User: The residue that catches my eye in this carrier domain-containing protein is the serine of its Asp-Ser-Leu stretch, since carrier domains typically hold their phosphopantetheine arm on a serine like that. I have a nanobody posed against that region, and I'd like to understand what makes it better or worse. Here are the two chains.

Target, the carrier domain: MTSTDLAAEIHEYIVATFLDGEDGEDLTHDYDLIASGVIDSLGLVRMVSHIGRLYELPVDDLDFGPDDFRSIAAITAFIGANSRALAA
Starting nanobody: QVQLVESGGGLVQAGGSLRLSCVVSGSISSNSIMGWYRQAPGKQRELVAAILGKSATYYVDSVKGRFTISKDNAKKTVYLQMNSLKPEDTADYFCNLQDLLPPGSNVWGQGTQVTVSS

Modelled complex:
Amino acid sequence: MTSTDLAAEIHEYIVATFLDGEDGEDLTHDYDLIASGVIDSLGLVRMVSHIGRLYELPVDDLDFGPDDFRSIAAITAFIGANSRALAA
Amino acid sequence: QVQLVESGGGLVQAGGSLRLSCVVSGSISSNSIMGWYRQAPGKQRELVAAILGKSATYYVDSVKGRFTISKDNAKKTVYLQMNSLKPEDTADYFCNLQDLLPPGSNVWGQGTQVTVSS
């Protein structure tokens, strides 16, 4: 899976989960999801649960903070660096 | 086969403090999220605090600055230190463990009641 394919998956997840399926074509990969209020504290817990399960992230062993989830680009890079499911 | 046992609830005056404990029995995967939730009578269960990853913590706005979540991995225990308690903090408090490994599981304790009198 390429980083472009992963970013598209994350984009779809953000649109479906945090934008209620609204058209997200204006959502750029550098858009600040936290400052904009798209993702709040509950949203971060929900997102980490989703991506941790789907991409098999070793969450207990990772040192991360809100900056790792601030944008689609950041989320994509975080998953790519830490996913056991995408190792290849 | 993971079980969560909460303790430390009780009756306390407004402005007081309580420390809740959640002891995990059984095996915890290296891929889990732990947190505290609460439910007041007639209301939905709501997030209070969570620990994500090694040390990242998150709080609902209504408790920020007053409550502190922490964990002790050696004792397999998660704590919620509650300071400056208000009557609106009155609720059943539940520990939660989300095991993210397939098949993912969501384990709840039986709860511990916190009652804050004015």
């Amino acid at each position: 899976m390429t980083s472009t394919d992963l970013a598209a998956e994350i984009h779809e997840y953000i649109v479906a989960t945090f934008l209620d399926g609204e058209d997200g074509e204006d959502l750029t990969h550098d858009y600040d999801l936290i400052a904009s209020g798209v993702i709040d504290s509950l949203g971060l817990v929900r997102m980490v649960s989703h991506i941790g399960r789907l991409y098999e992230l070793p969450v207990d062993d990772l040192d991360f903070g809100p900056d790792d989830f601030r944008s689609i680009a950041a989320i994509t890079a975080f998953i790519g660096a830490n996913s056991r499911a995408l190792a290849a | 086969q993971v079980q969560l046992v909460e303790s430390g609830g009780g009756l306390v005056q407004a402005g007081g403090s309580l420390r809740l404990s959640c002891v995990v029995s059984g095996s915890i995967s290296s891929n889990s999220i732990m947190g505290w939730y609460r439910q007041a009578p007639g209301k939905q269960r709501e997030l209070v605090a969570a620990i994500l990853g090694k040390s990242a913590t998150y709080y609902v706005d209504s408790v920020k600055g007053r409550f502190t979540i922490s964990k002790d991995n050696a004792k397999k225990t998660v704590y919620l230190q509650m300071n400056s308690l208000k009557p609106e903090d009155t609720a059943d408090y539940f520990c939660n463990l989300q095991d993210l490994l397939p098949p993912g599981s969501n384990v709840w304790g039986q709860g511990t009641q916190v009652t804050v009198s004015s």

Model: That serine is Ser41, counting straight along the chain, as I do for the nanobody too. Nothing here has been made or tested: the structures and the outcomes are all computed, and every effect on binding is a prediction.

Around Ser41, the target offers a greasy helix face (Leu42, Leu44, Val45, Val48), then Ser49, Gly52 and Arg53, and a nearby stretch rich in acid (Asp60, Asp61, Asp63). In the starting model, the binder's Ile33 and Leu52 lie on the helix, Lys54 reaches the acidic stretch, and Leu100 sits near Ser49 and Val59. I'll call the best design so far the current lead.

User: Let me begin in CDR1. The binder's Asn31 uses its side chain to hydrogen-bond the target's backbone at Leu57 and Val59, and it rests against Pro58 and Val59. Would the binder bind better or worse after Asn31Thr?

Model: Worse, by prediction, so the starting design remains the current lead. The model finds no placement for Thr31 that it trusts. Threonine is shorter than asparagine and lacks its amide, so it probably can't replace those side-chain hydrogen bonds in this pose.

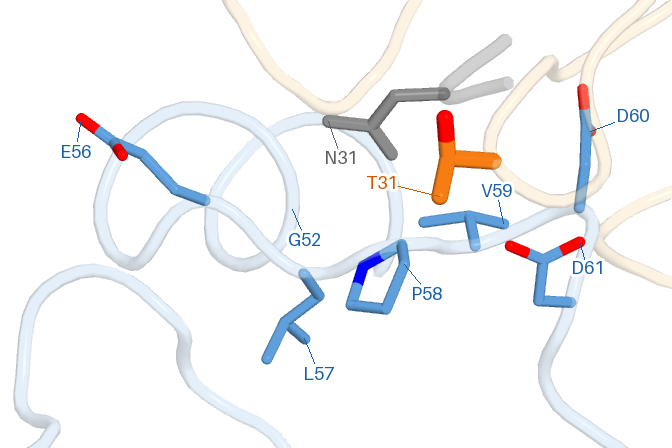
Asn31Thr laid onto the earlier design's pose, with the old side chain in gray, the new one in orange and target residues including Leu57, Pro58 and Val59 in blue. Each close-up shows one of several predicted models, with close polar atoms joined by dashes; some don't hold up in repeat predictions, and the text doesn't count them.

User: Now CDR2. Tyr58 lies against the target's Leu44. Assuming the Tyr58His variant were built, would it beat the current lead at binding the target?

Model: Most likely, yes; it is predicted to bind better and becomes the current lead. His58 hydrogen-bonds Ser41 and the backbone of Leu42, and it lies against both residues. The whole pose shifts as well. Ser30 now meets Asp60, while Asn31 gives up its side-chain bond to Val59 and instead bonds Ser49 through its own backbone. Histidine is a smaller, polar ring, which probably suits the serine, though the shift means the gain can't be pinned on that one contact.

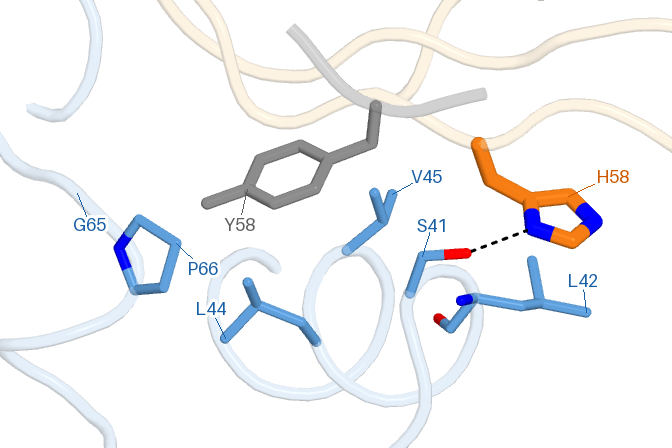
Tyr58His beside the target's Ser41, Leu42, Leu44 and Val45.

User: In CDR3, Leu101 rests on the target's Arg53. Does Leu101Glu sacrifice binding strength?

Model: No, predicted strength is preserved, but it isn't improved either, so Leu101 stays. Glu101 keeps the contact with Arg53 and adds a salt bridge, as opposite charges would suggest. The contacts don't explain why that brings no net gain.

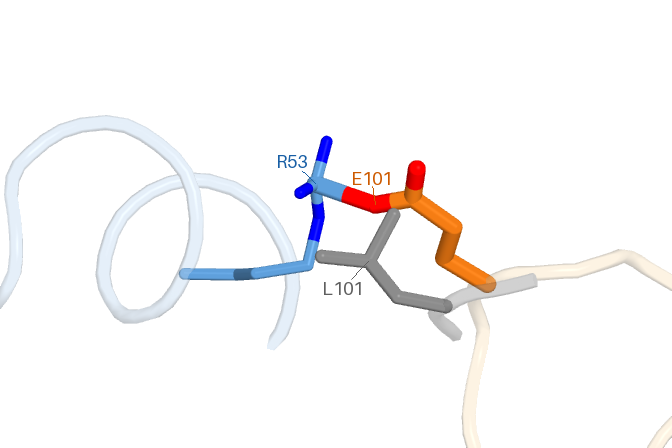
Leu101Glu facing the target's Arg53.

User: What about an aromatic at the same spot? Would the binder bind better or worse after Leu101Phe?

Model: Worse, according to the model, and the current lead is unchanged. Phe101 still lies on Arg53 and even gains a backbone hydrogen bond to it. Elsewhere, though, Leu52 loses Val59 and Leu100 loses Ser49. The bulkier ring may disturb its neighbors, at a cost its own contacts don't repay.

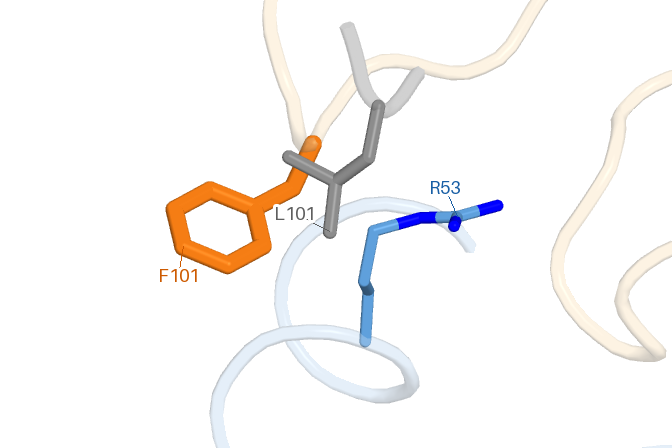
Leu101Phe against the target's Arg53.

User: Back to position 58, where His58 now bonds Ser41 and the backbone of Leu42. Assuming the His58Asp variant were built, would it beat the current lead?

Model: Probably not; it is predicted to fall far short, and His58 stays. No reliable pose emerges for Asp58. Aspartate is smaller than histidine and negatively charged, and the target's own Asp40 is next to Ser41 in the chain, so repulsion is a plausible part of the problem.

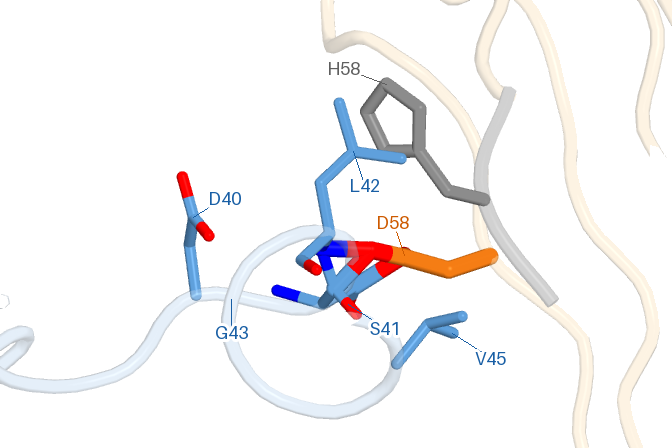
His58Asp near the target's Asp40, Ser41 and Leu42.

User: Since the pose has moved, I'd like to revisit position 31. Asn31 now bonds Ser49 through its backbone and touches Gly52. Does Asn31Thr sacrifice binding strength here?

Model: No, predicted strength improves, and Thr31 joins His58 in the current lead. Thr31 keeps the backbone bond to Ser49 and touches Arg53 as well as Gly52. Asn73, in the framework, also gains a hydrogen bond to Asp60. The same change was predicted to hurt in the starting pose, where asparagine's side chain was bonding the target. In the shifted pose that role is gone, which probably frees the position for a smaller residue.

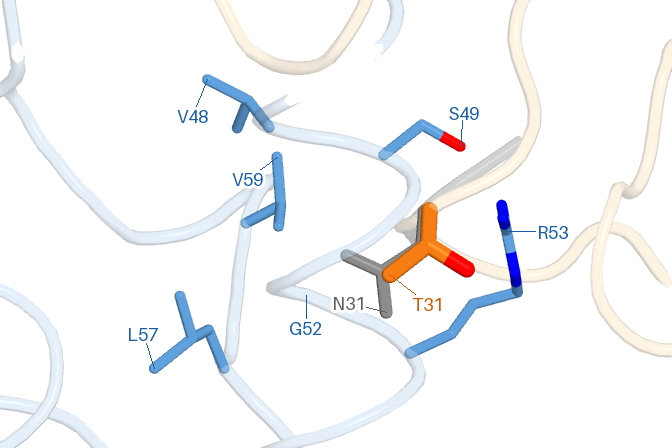
Asn31Thr in the shifted pose, with the target's Ser49, Gly52 and Arg53 among the residues drawn.

User: Ile33, also in CDR1, lies against the target's Val45, Arg46 and Ser49. Would the binder bind better or worse after Ile33Ala?

Model: Much worse, the prediction says, so Ile33 is kept. The model can't place the alanine variant with any confidence. Alanine is still nonpolar but far smaller, so the likely loss is the bulk that covered the helix.

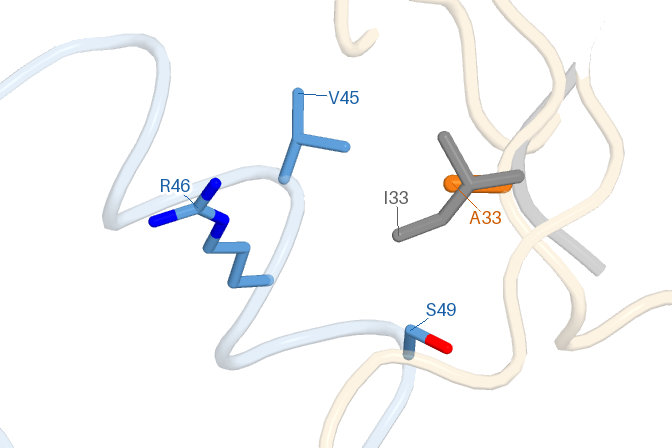
Ile33Ala over the target's Val45, Arg46 and Ser49.

User: Leu100 in CDR3 makes only light contact with the target's Arg46, Ser49 and Arg53. Assuming the Leu100Arg variant were built, would it beat the current lead?

Model: Probably not; it is predicted to trail by a wide margin, and the lead stands. Arg100 has no trustworthy pose. A positive charge arriving near Arg46 and Arg53 is probably repelled.

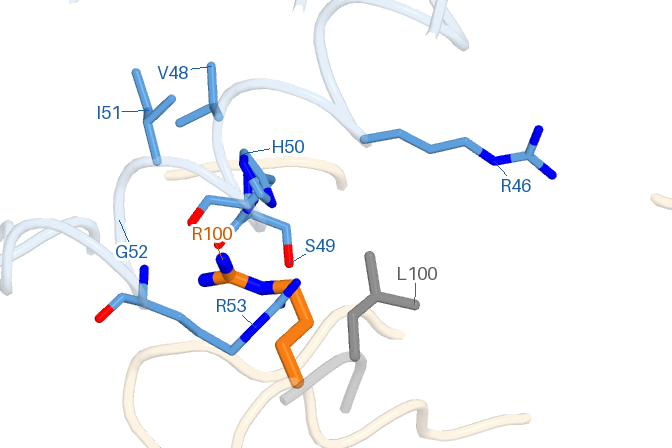
Leu100Arg laid onto the earlier design's pose, near the target's Arg46, Ser49 and Arg53.

User: Could position 58 work with just a ring? His58 bonds Ser41 and Leu42's backbone, and phenylalanine would keep the aromatic character. Does His58Phe sacrifice binding strength?

Model: Yes, a great deal of it is predicted to go, so His58 remains. The computed pose for Phe58 is not dependable. Phenylalanine's side chain can't form hydrogen bonds, so an aromatic ring alone is probably not enough beside Ser41.

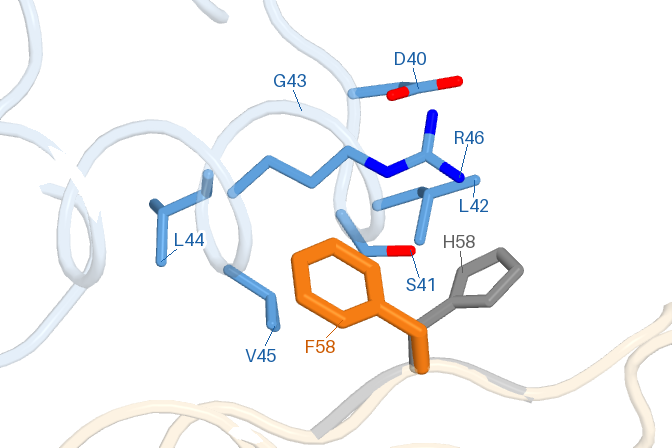
His58Phe laid onto the earlier design's pose, near the target's Ser41, Leu42 and Leu44.

User: Leu52 in CDR2 touches Val45, Val48, Ser49 and Val59. Would the binder bind better or worse after Leu52Pro?

Model: Far worse, as predicted, and Leu52 stays in the lead. The model loses its grip on how the variant would sit. Proline is nonpolar too, but it is smaller and stiffens the backbone, so it probably can't fill leucine's place among those residues.

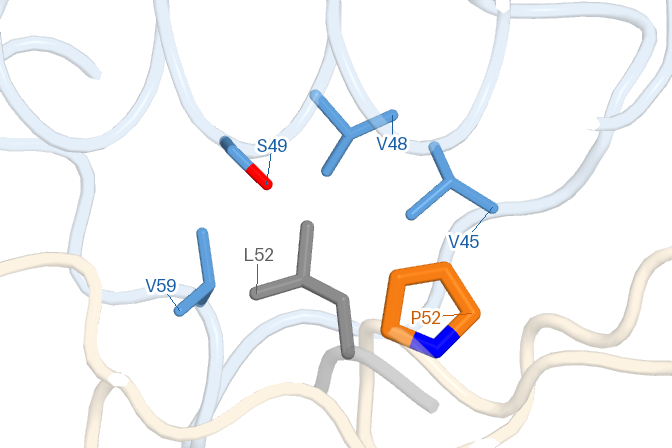
Leu52Pro among the target's Val45, Val48, Ser49 and Val59.

User: Thr31 bonds Ser49 through its backbone and rests on Gly52 and Arg53. Assuming the Thr31Glu variant were built, would it beat the current lead?

Model: Probably not; it is expected to bind less well, so Thr31 holds. Glu31 keeps the backbone bond and the contacts with Gly52 and Arg53, and it touches Ser49 too, but Lys54 lets go of Leu62. A negative charge in the neighborhood of Asp60 and Asp61 may be part of the cost.

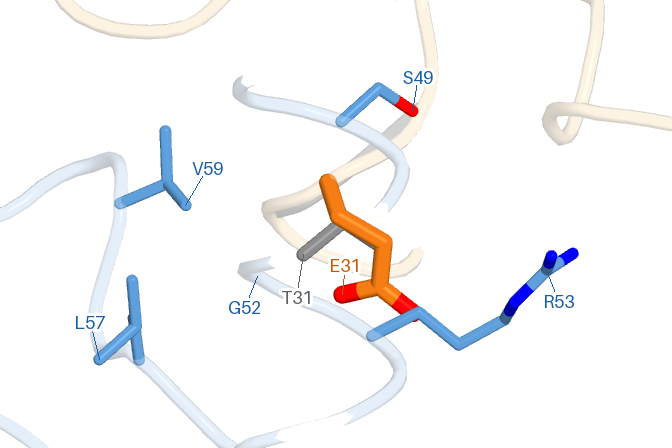
Thr31Glu near the target's Ser49, Gly52 and Arg53.

User: At position 100, an uncharged alternative: Leu100 grazes Arg46, Ser49 and Arg53. Does Leu100Tyr sacrifice binding strength?

Model: No, predicted strength is about the same, which leaves Leu100 in the lead. Tyr100 touches Arg46 and Ser49 just as lightly, and Thr31 picks up a contact with Ser49. With so little change at the interface, a near tie is unsurprising; the larger, neutral side chain seems to be tolerated.

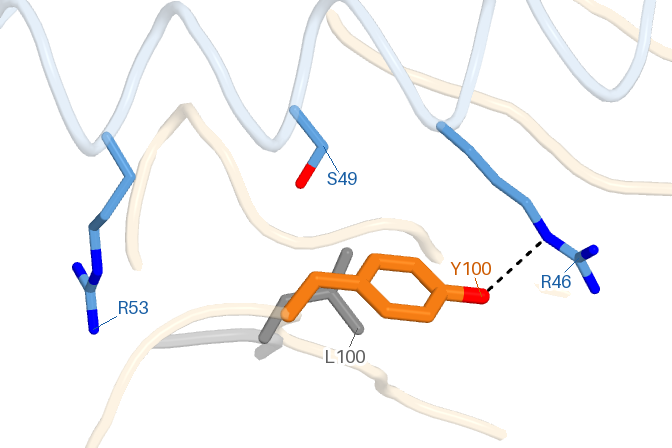
Leu100Tyr near the target's Arg46, Ser49 and Arg53.

User: Thr57 in CDR2 only brushes Ser41 and Val45. Would the binder bind better or worse after Thr57Val?

Model: Neither; it should be similar, going by the prediction, and Thr57 is retained. Val57 brushes the same two residues, and Pro103 gains a contact with Arg53. Valine is close to threonine in size, and the hydroxyl it lacks was making no listed bond to the target.

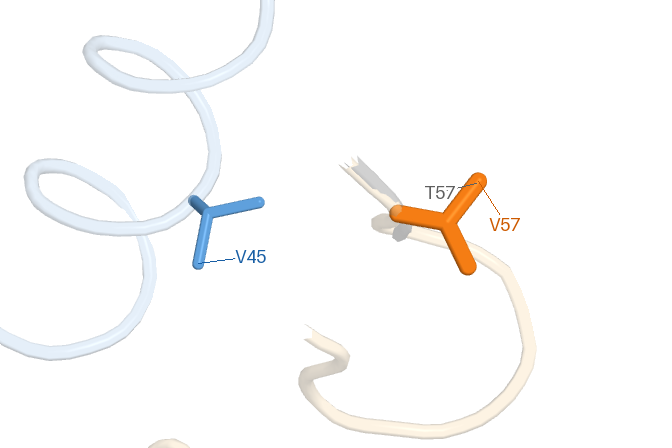
Thr57Val beside the target's Val45.

User: One more charge at position 100, where Leu100 has those light contacts with Arg46, Ser49 and Arg53. Assuming the Leu100Lys variant were built, would it beat the current lead?

Model: Probably not; a large loss is predicted, and Leu100 stays. As with arginine, no credible pose results. Lysine is also positive, which fits the idea that charge is the trouble near Arg46 and Arg53.

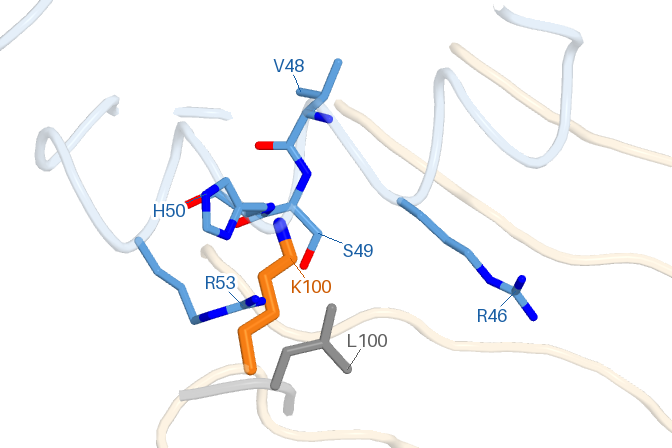
Leu100Lys laid onto the earlier design's pose, near the target's Arg46, Ser49 and Arg53.

User: Gly53 in CDR2 sits lightly by Val59 and Asp60. Does Gly53Tyr sacrifice binding strength?

Model: Yes, heavily, in the model's estimate, so the glycine is kept. The variant's placement can't be trusted. Glycine has no side chain, and a tyrosine there is probably too bulky for the space.

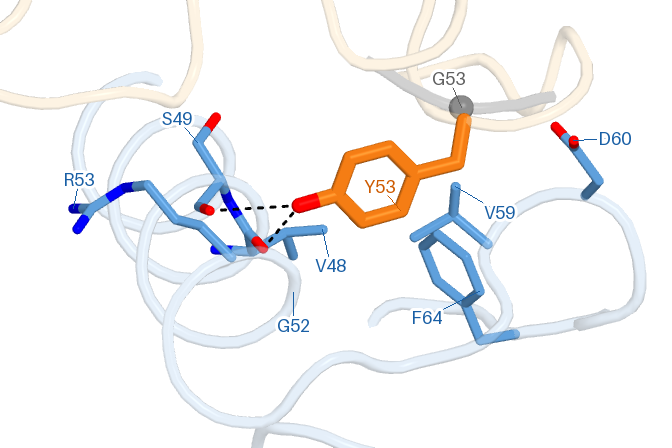
Gly53Tyr near the target's Val59, Asp60 and Phe64.

User: Ala56, also in CDR2, touches only Phe64 on the target. Would the binder bind better or worse after Ala56Leu?

Model: Better, by prediction, and Leu56 enters the current lead. It still meets Phe64 and now also touches Leu44, Val45, Val48 and Pro66. The larger nonpolar side chain probably covers greasy surface that alanine was too small to reach.

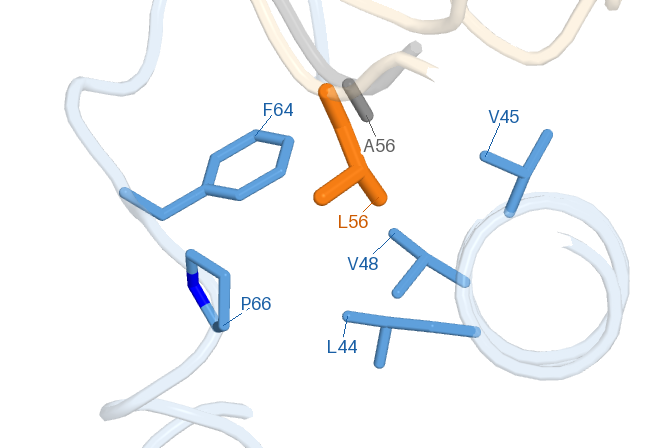
Ala56Leu among the target's Leu44, Val45, Val48, Phe64 and Pro66.

User: Where does that leave the design?

Model: This last lead is the best design overall. It carries Tyr58His, Asn31Thr and Ala56Leu, and it is predicted to bind far better than the start, with a confidently modelled interface.

Final nanobody: QVQLVESGGGLVQAGGSLRLSCVVSGSISSTSIMGWYRQAPGKQRELVAAILGKSLTHYVDSVKGRFTISKDNAKKTVYLQMNSLKPEDTADYFCNLQDLLPPGSNVWGQGTQVTVSS

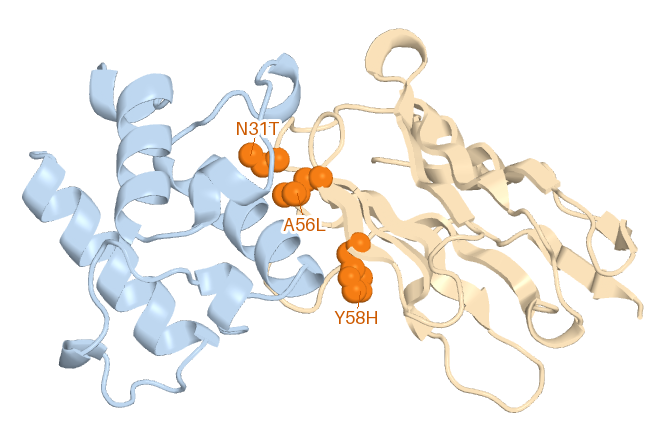
The whole final complex, with the target in pale blue, the binder in pale orange and the side chains that differ from the start as orange spheres.

User: So what does this target want from a binder?

Model: The predictions favor nonpolar bulk over the helix around Val45 and Val48. Ile33 and Leu52 supply it, and Leu56 extends it to Leu44, Phe64 and Pro66. Cutting Ile33 to alanine or swapping Leu52 for proline is predicted to cost a great deal.

Beside Ser41, they favor histidine at position 58. Tyrosine ranks lower, while phenylalanine and aspartate do far worse, so neither a bare ring nor a negative charge looks suitable. The pose moved when histidine came in, so its hydrogen bonds may not be the whole story.

Position 31 depends on the pose: asparagine ranks above threonine in the starting one, threonine above asparagine in the shifted one, and glutamate below threonine there. Position 53 seems to need glycine, or at least not tyrosine.

In CDR3, keep positive charge away from position 100, near Arg46 and Arg53; leucine and tyrosine come out even. At position 101, glutamate's salt bridge with Arg53 brings no predicted gain, and phenylalanine is worse.

Finally, the acidic stretch appears to suit positive side chains. In the final model, Lys54 forms a salt bridge with Asp63 and Lys71 one with Asp60. Neither lysine was varied, so their importance is an inference from the contacts alone.